Q: The target is a SAM-dependent methyltransferase TRM5/TYW2-type domain-containing protein from unclassified Theionarchaea.

Target sequence: MRYAKVGDIALVRIPEGEEQTEQEIAHAICEQDTSVKVVLRQFGRYGEFRKQKVKVLIGDRTDTIHTEYGVKIHIDLQETYFSEREKTERQRLKNVIVPHEKILVLFAGVGVIPLMIAKEKDVDITAVEKNEKAFSLMKENIEMNSLEGLINPILQDAYTFEGGEFDRVIVPQPYRHHSFEYVKSLVKVKGFLHYYTWVTTQQDIPAFPGFCTVETKTLFSYAPGVWKICIDMQKM

Starting minibinder: NNEIIEFFEMMLEIIEDIREELFDAYEDFEFNSDHMSPEDKAEMEEIFMIMFRILFKLERRIDKAMEEVERQ

A model of the two together, with the target as the first chain:
């Protein structure tokens, strides 16, 4: 029996039509791992915020505290997006940050990227998120951690944000390509852009006029033949 | 030119909506496919792969067409 664990929550997949065994599976998980306090049955994700359809099998909540590289992050696994698969990439991104930068993070979610950076770096981060639940958790997470940098959370649609120019802009999920000129305008000359997107071939990478590619990093397969990548760029 | 660009932008939004639904459908398939034979599962994954590639290819064609119009 396989399950994913985030904080004290176990996430389990159970085939459709086998609901009569779900309580037995859930209790077996808790007996096997006493640190598990909640068991959620997953049914997939939906909608623009990638909310997760779940059923609570044991416990009475869908949120937990995740710890990653000394940062505590309150996450609601039903209402907000979070991926443990991106843990290594978040550390790589943190390691390229220069202190004293003015940084913009679009689609900030519950604040994982801003927190990972600001925990150790003296920077000024503007973090934009449209999901009200994720935004509320991001504010809580900022208060919950001792930070070297500053995070200014903003409840707004990333596609409409007009906050000036930044030394570094991080776009953790695909930005609609017809909106790239807007994202380009947010980056100062000689500033950096970290652009995350899906590709099936190299030809899927849109043109980035005015930027020089520093590095392209392949993260993981998102679906059959679809890869998530990060393109690190500098504005010329 | 503005009307043509607006038409292409609408087509791109439709493609993005379909792609999001396709990701949701793949996630549902993955969660509900543990009982399938390995052969049937592989066939379904190939179908998903083909569908994703078609959507990305259409997006590229539309982007190229928009760029050509904007040069005029």
């Amino acid at each position: 029996m396989r399950y994913a664990k985030v904080g004290d929550i176990a996430l389990v997949r159970i085939p459709e039509g086998e609901e009569q065994t779900e309580q037995e599976i859930a209790h077996a998980i808790c007996e096997q791992d006493t640190s598990v306090k909640v068991v959620l049955r997953q049914f997939g994700r939906y909608g623009e915020f990638r909310k997760q359809k779940v059923k609570v099998l044991i416990g009475d909540r869908t949120d937990t505290i995740h710890t990653e590289y000394g940062v505590k992050i309150h996450i609601d696994l039903q209402e907000t997006y979070f991926s443990e698969r991106e843990k290594t990439e978040r550390q790589r991104l943190k390691n390229v940050i220069v202190p004293h930068e003015k940084i913009l993070v679009l689609f900030a979610g519950v604040g994982v990227i801003p927190l990972m950076i600001a925990k150790e770096k003296d920077v000024d981060i503007t973090a934009v998120e449209k999901n009200e639940k994720a935004f509320s958790l991001m504010k809580e997470n900022i208060e919950m951690n001792s930070l070297e940098g500053l995070i200014n959370p903003i409840l707004q649609d990333a596609y409409t944000f007009e906050g000036g120019e930044f030394d570094r802009v991080i776009v953790p999920q695909p930005y609609r390509h017809h909106s790239f000129e807007y994202v380009k305008s947010l980056v100062k000359v000689k500033g950096f852009l970290h652009y995350y997107t899906w590709v099936t071939t190299q030809q899927d990478i849109p043109a980035f006029p005015g930027f020089c590619t520093v590095e392209t990093k392949t993260l993981f397969s998102y679906a059959p033949g679809v890869w998530k990548i990060c393109i690190d760029m500098q504005k010329m | 030119n503005n009307e043509i660009i607006e038409f292409f932008e609408m087509m791109l939004e439709i493609i993005e909506d379909i792609r999001e639904e396709l990701f949701d459908a793949y996630e549902d398939f993955e969660f509900n496919s543990d009982h399938m034979s390995p052969e049937d599962k592989a066939e379904m994954e190939e179908i998903f792969m083909i569908m994703f590639r078609i959507l990305f290819k259409l997006e590229r064609r539309i982007d190229k067409a928009m760029e050509e119009v904007e040069r005029q």

A: All the structures and binding effects discussed here are computed predictions, and none has been measured.

Q: What does E16Y do, in the binder's first helix?

A: It gives a predicted gain. The glutamate rests against the target's loop residue R176. Tyrosine keeps that contact and adds a hydrogen bond to the backbone of neighboring H177, so its long ring and hydroxyl may suit this loop better. Binder D24 also gains a hydrogen bond to the backbone of target G47. This variant becomes the incumbent, the design to beat.

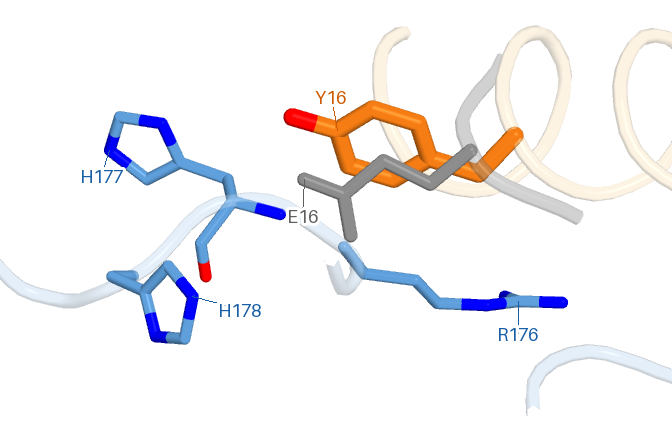
E16Y beside target R176, H177 and H178, with the old side chain in gray, the new one in orange and target residues in blue. Dashes in these pictures mark polar contacts in a single prediction; a bond that most other predictions lack is treated as absent in the text.

Q: What about R60L, in the second helix?

A: It comes out behind in the prediction. Both side chains lie against target D204, but leucine offers that acid no complementary charge. The binder also shifts, and its D24 loses contact with target Y46, G47 and R50, while its E20 and E27 form new salt bridges. A positive side chain may help keep the helices in position, so R60 stays.

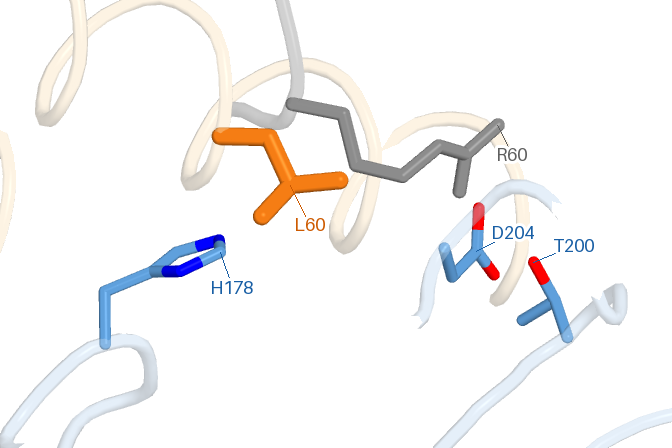
R60L with target H178, T200 and D204.

Q: How does M49Q/R60S fare?

A: The pair is a predicted loss. In the second helix, glutamine touches target P224 and G225 just as methionine does, while serine at 60 has no lasting contact to replace arginine's with target D204. The binder shifts, and its D24 loses the same partners as with R60L. That resemblance points toward position 60, though the glutamine could contribute. Neither edit is kept.

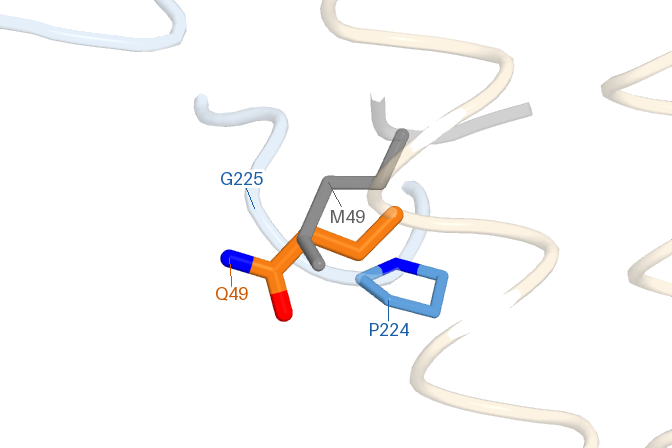
M49Q with target P224 and G225.

Q: And E13Y/F23V, both in the first helix?

A: This is predicted to be severely damaging, and the incumbent stands. Binder E13 normally forms a salt bridge with target R176, and F23 sits against target Y222, A223 and V226. The edits remove the charge from one site and much of the hydrophobic bulk from the other. The variant has no reliable modelled placement, so its contacts cannot be read, and either edit could be responsible.

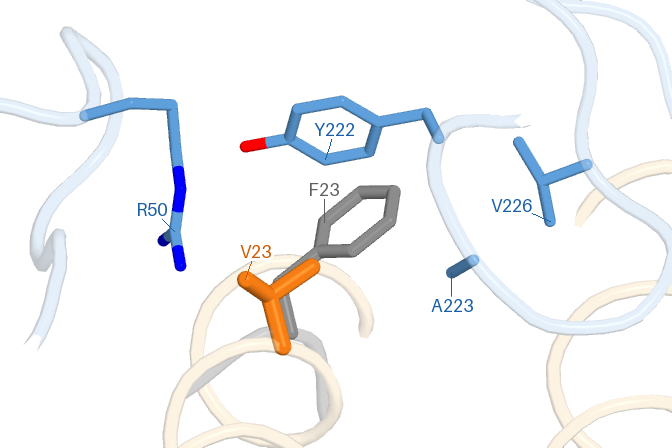
F23V with target R50, Y222, A223 and V226, the variant laid onto the earlier design's pose.

Q: What happens with M49A?

A: Alanine comes out ahead in the prediction. It gives up methionine's contact with target G225 but still touches P224. Meanwhile binder F48 reaches P224, and binder R53 reaches target T201. A small side chain may let the second helix settle more closely against this loop. M49A joins E16Y in the incumbent.

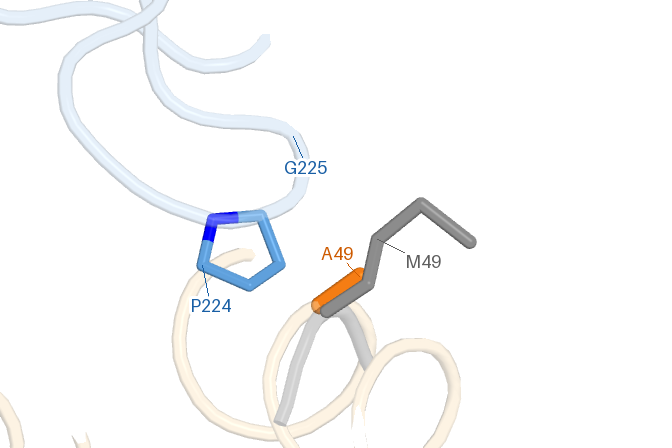
M49A with target P224 and G225.

Q: What is the effect of F31V, toward the end of the first helix?

A: A large predicted loss. Phenylalanine lies across target R13 and the strand residues Q42, F43 and G44. Valine touches R13 and P15 but misses the strand. The binder moves, losing the salt bridge from its D17 to target R176 and the hold of its E20 on target G47 and E48. A broad, flat ring probably covers this surface in a way a short, branched side chain cannot. F31 is retained.

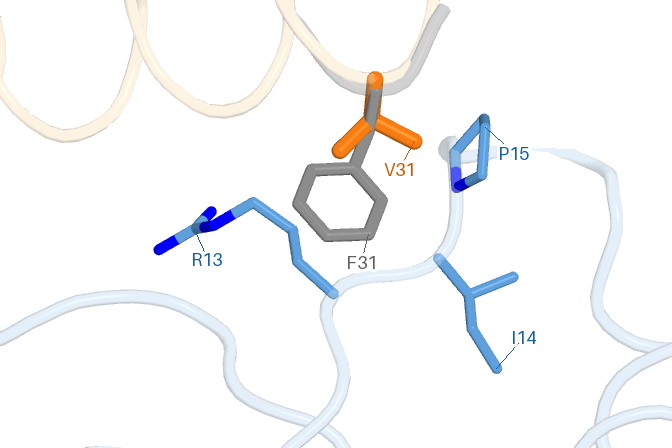
F31V with target R13, I14 and P15, the old binder laid onto the new pose.

Q: How about E20F/D24Y, a turn apart on the first helix?

A: Together they are predicted to be damaging. Binder E20 and D24 form salt bridges with target R176 and R50, respectively, and hydrogen bonds to the backbone of target E48 and G47. The rings find packing instead, F20 against target R50, Y175 and W198, and Y24 against target R45, but those polar bonds disappear. Binder E27 also loses its bond to the R45 backbone. This arginine-flanked loop seems to prefer acids, although the two edits cannot be judged separately. Both are dropped.

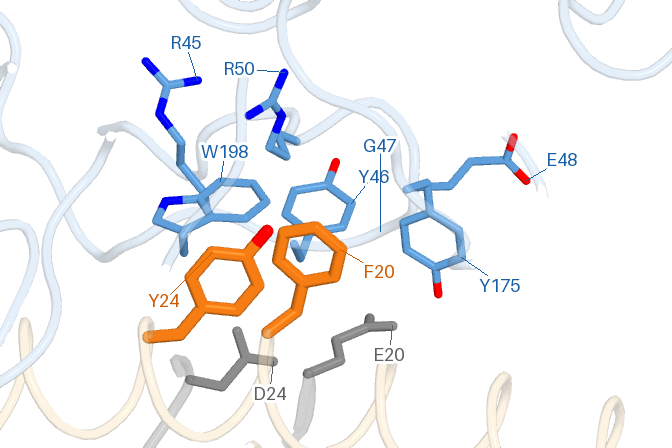
E20F/D24Y with target R45, Y46, G47, E48, R50, Y175 and W198.

Q: What does Y16N do?

A: It falls far behind in the prediction. Tyrosine leans on target R176 and H177 and bonds to the H177 backbone, whereas asparagine makes no stable contact. Binder D17 also loses its salt bridge to R176, and binder E20 lets go of target G47 and E48. Asparagine can form hydrogen bonds but is shorter than either tyrosine or the original glutamate, so reach probably matters here. Y16 stays.

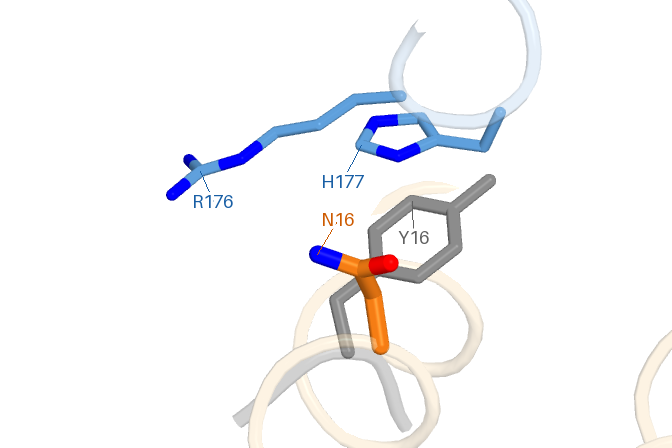
Y16N with target R176 and H177.

Q: And E27F/D28E, side by side in the first helix?

A: The pair is predicted to be advantageous. Glutamate at 27 touches target G44, R45 and Y46 and bonds to the R45 backbone. Phenylalanine gives up that bond but lies against R45 and target Y222, both plausible partners for a ring. At 28, glutamate preserves aspartate's hydrogen bond to Y46, though not its packing.

Elsewhere, binder N32 gains a hydrogen bond to the backbone of target F43, while binder E20 loses its salt bridge to target R176. The new aromatic contact may outweigh the losses, but neither edit appears alone. Both enter the incumbent.

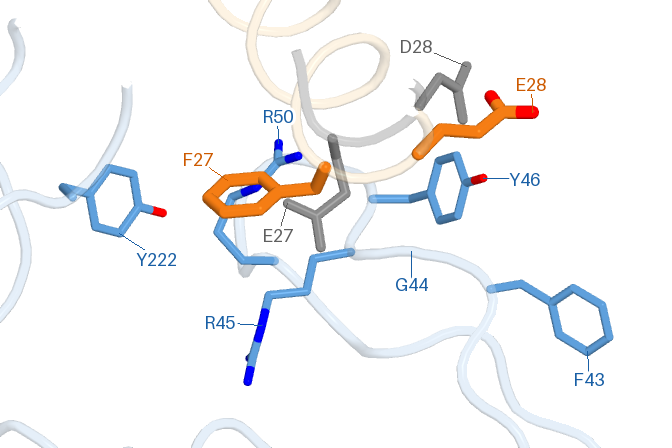
E27F/D28E with target F43, G44, R45, Y46, R50 and Y222.

Q: What comes of E30P/R60E, one in each helix?

A: A heavy predicted loss. Binder E30 has a salt bridge with target R13, while proline only grazes target E16 and is apt to distort a helix. Binder R60 contacts target D204 and P206, while glutamate merely brushes target Q203 and may be repelled by D204. The binder shifts, and its F23 leaves target W198. Either edit could do harm, and neither is carried forward.

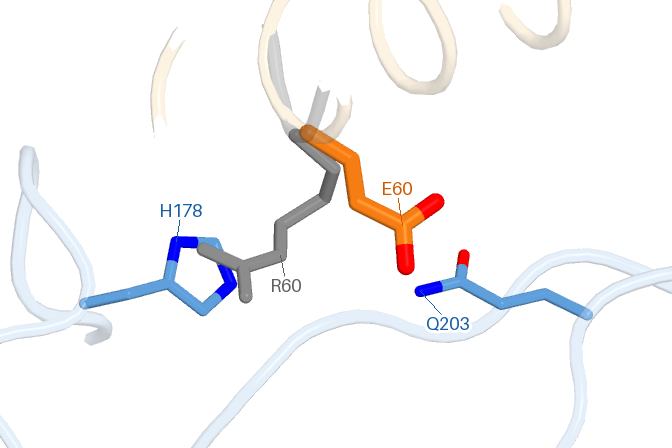
R60E with target H178 and Q203, the old binder laid onto the new pose.

Q: How does N32I turn out?

A: It is predicted to be strongly damaging. Asparagine's amide bonds to the backbone of target F43. Isoleucine's side chain cannot do that, and it finds no consistent contact in exchange. Farther along the first helix, binder E20 loses target G47 and E48, and binder F23 loses target W198. The bond may help hold the whole helix in register, so N32 remains.

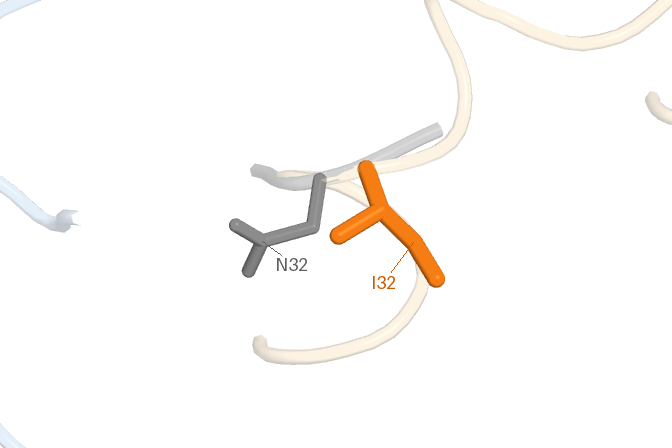
N32I, with the old binder laid onto the new pose and no target residue close enough to be drawn.

Q: What about F23Y/E45K?

A: This variant comes out behind in the prediction. Binder F23 nestles against target W198, Y222 and A223, but with tyrosine the binder sits in a different pose, and the ring meets target R13 instead. In the second helix, lysine at 45 scarcely reaches target P224, which glutamate rests on. A hydroxyl may fit poorly in the hydrophobic site, though the charge reversal could also drive the move. The incumbent is unchanged.

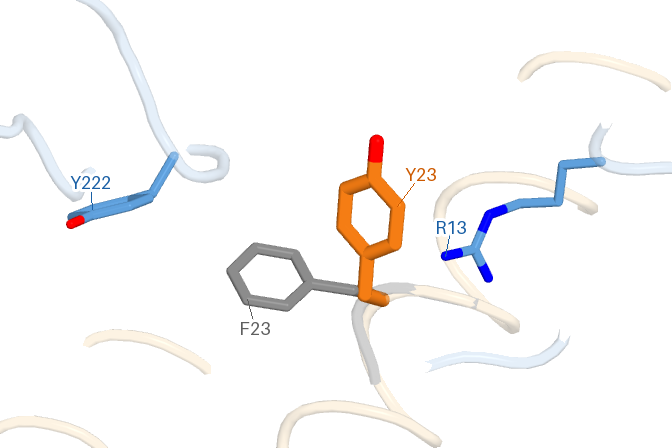
F23Y with target R13 and Y222, the old binder laid onto the new pose.

Q: And Y26W/D63R?

A: These bring a predicted gain. In the first helix, tryptophan covers target A223 and P224 as tyrosine does, with a broader ring that may fit this nonpolar loop better. In the second, aspartate and arginine at 63 both only skim target H177. Binder R60 gains a salt bridge with target D204 and contact with Q203, while binder E30 loses its bridge to target R13 and binder R53 its hydrogen bond to target T200. The contacts do not settle which edit helps, and both are carried forward.

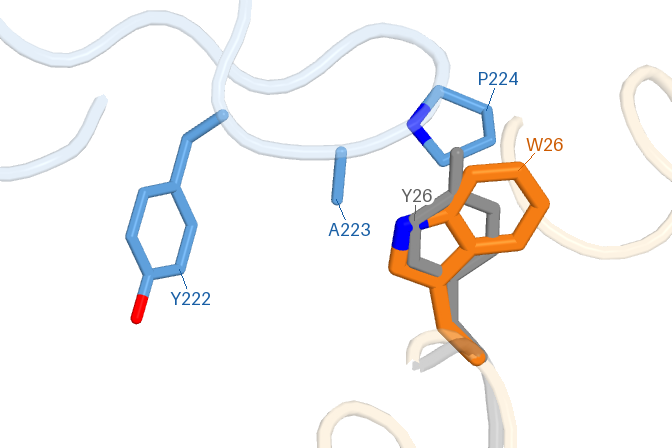
Y26W with target Y222, A223 and P224.

Q: What does L58M change?

A: The prediction is essentially level. Neither leucine nor methionine at this second-helix position has a persistent contact with the target, and both are hydrophobic and comfortable in a helix. The incumbent keeps L58.

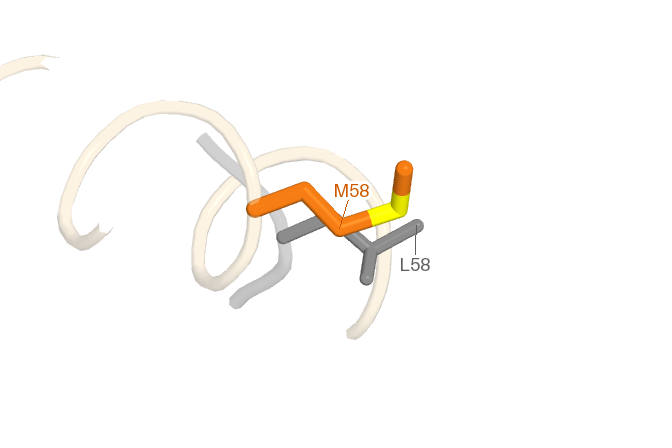
L58M, with no target residue close enough to be drawn.

Q: How does R53K compare?

A: It is predicted to be tolerated, with no clear gain. Arginine only brushes target T200, and lysine is similarly marginal against T200 and T201. The swap preserves the charge and has little contact to disturb. R53 stays.

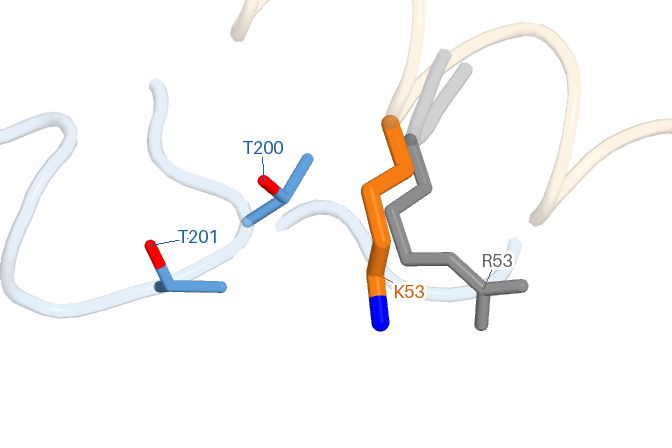
R53K with target T200 and T201.

Q: And R63L?

A: It makes no appreciable predicted difference. Arginine just grazes target H177, and leucine has no regular partner. The positive charge therefore seems dispensable, which hints that the earlier paired gain owes more to W26, though removing the aspartate could also matter. The incumbent keeps R63.

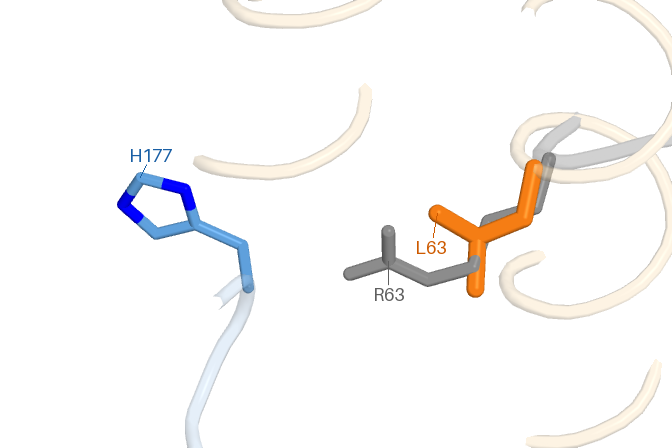
R63L with target H177.

Q: Which design is best overall?

A: The incumbent carrying E16Y/Y26W/E27F/D28E/M49A/D63R. It comes out far ahead of the starting design in the prediction, with a confidently modelled interface.

Final sequence: NNEIIEFFEMMLEIIYDIREELFDAWFEFEFNSDHMSPEDKAEMEEIFAIMFRILFKLERRIRKAMEEVERQ

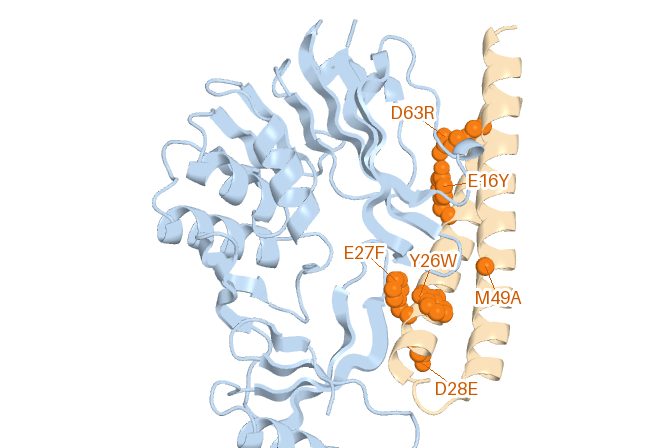
The whole final complex, with the target in pale blue, the binder in pale orange and the side chains that differ from the start as orange spheres.

Q: What does this target want from a binder?

A: The predictions favor an aromatic face on the first helix. Binder F23 sits against target W198, Y222, A223 and V226, W26 covers A223 and P224, and F27 lies between R45 and Y222. The clearest evidence, from single edits, is for tyrosine at 16 beside target R176 and phenylalanine at 31 across target Q42 to G44.

Polar side chains accompany those rings. Binder E13, D17 and E20 pair with target R176, and D24 with target R50, while E20, D24 and N32 also bond to the target's backbone.

On the second helix, the predictions favor a small residue at 49 against target P224 and arginine at 60 beside target D204. Binder F48, F52 and F56 add hydrophobic packing, though no variant tests them. Positions 53, 58 and 63 accept the swaps tried.

The changes to avoid, on these predictions, are shrinking the rings at 16 or 31, replacing the amide at 32 with a hydrophobic group, and removing the positive charge at 60. Paired edits also warn, less conclusively, against altering F23, putting rings in place of the acids at 13, 20 and 24, or introducing proline at 30.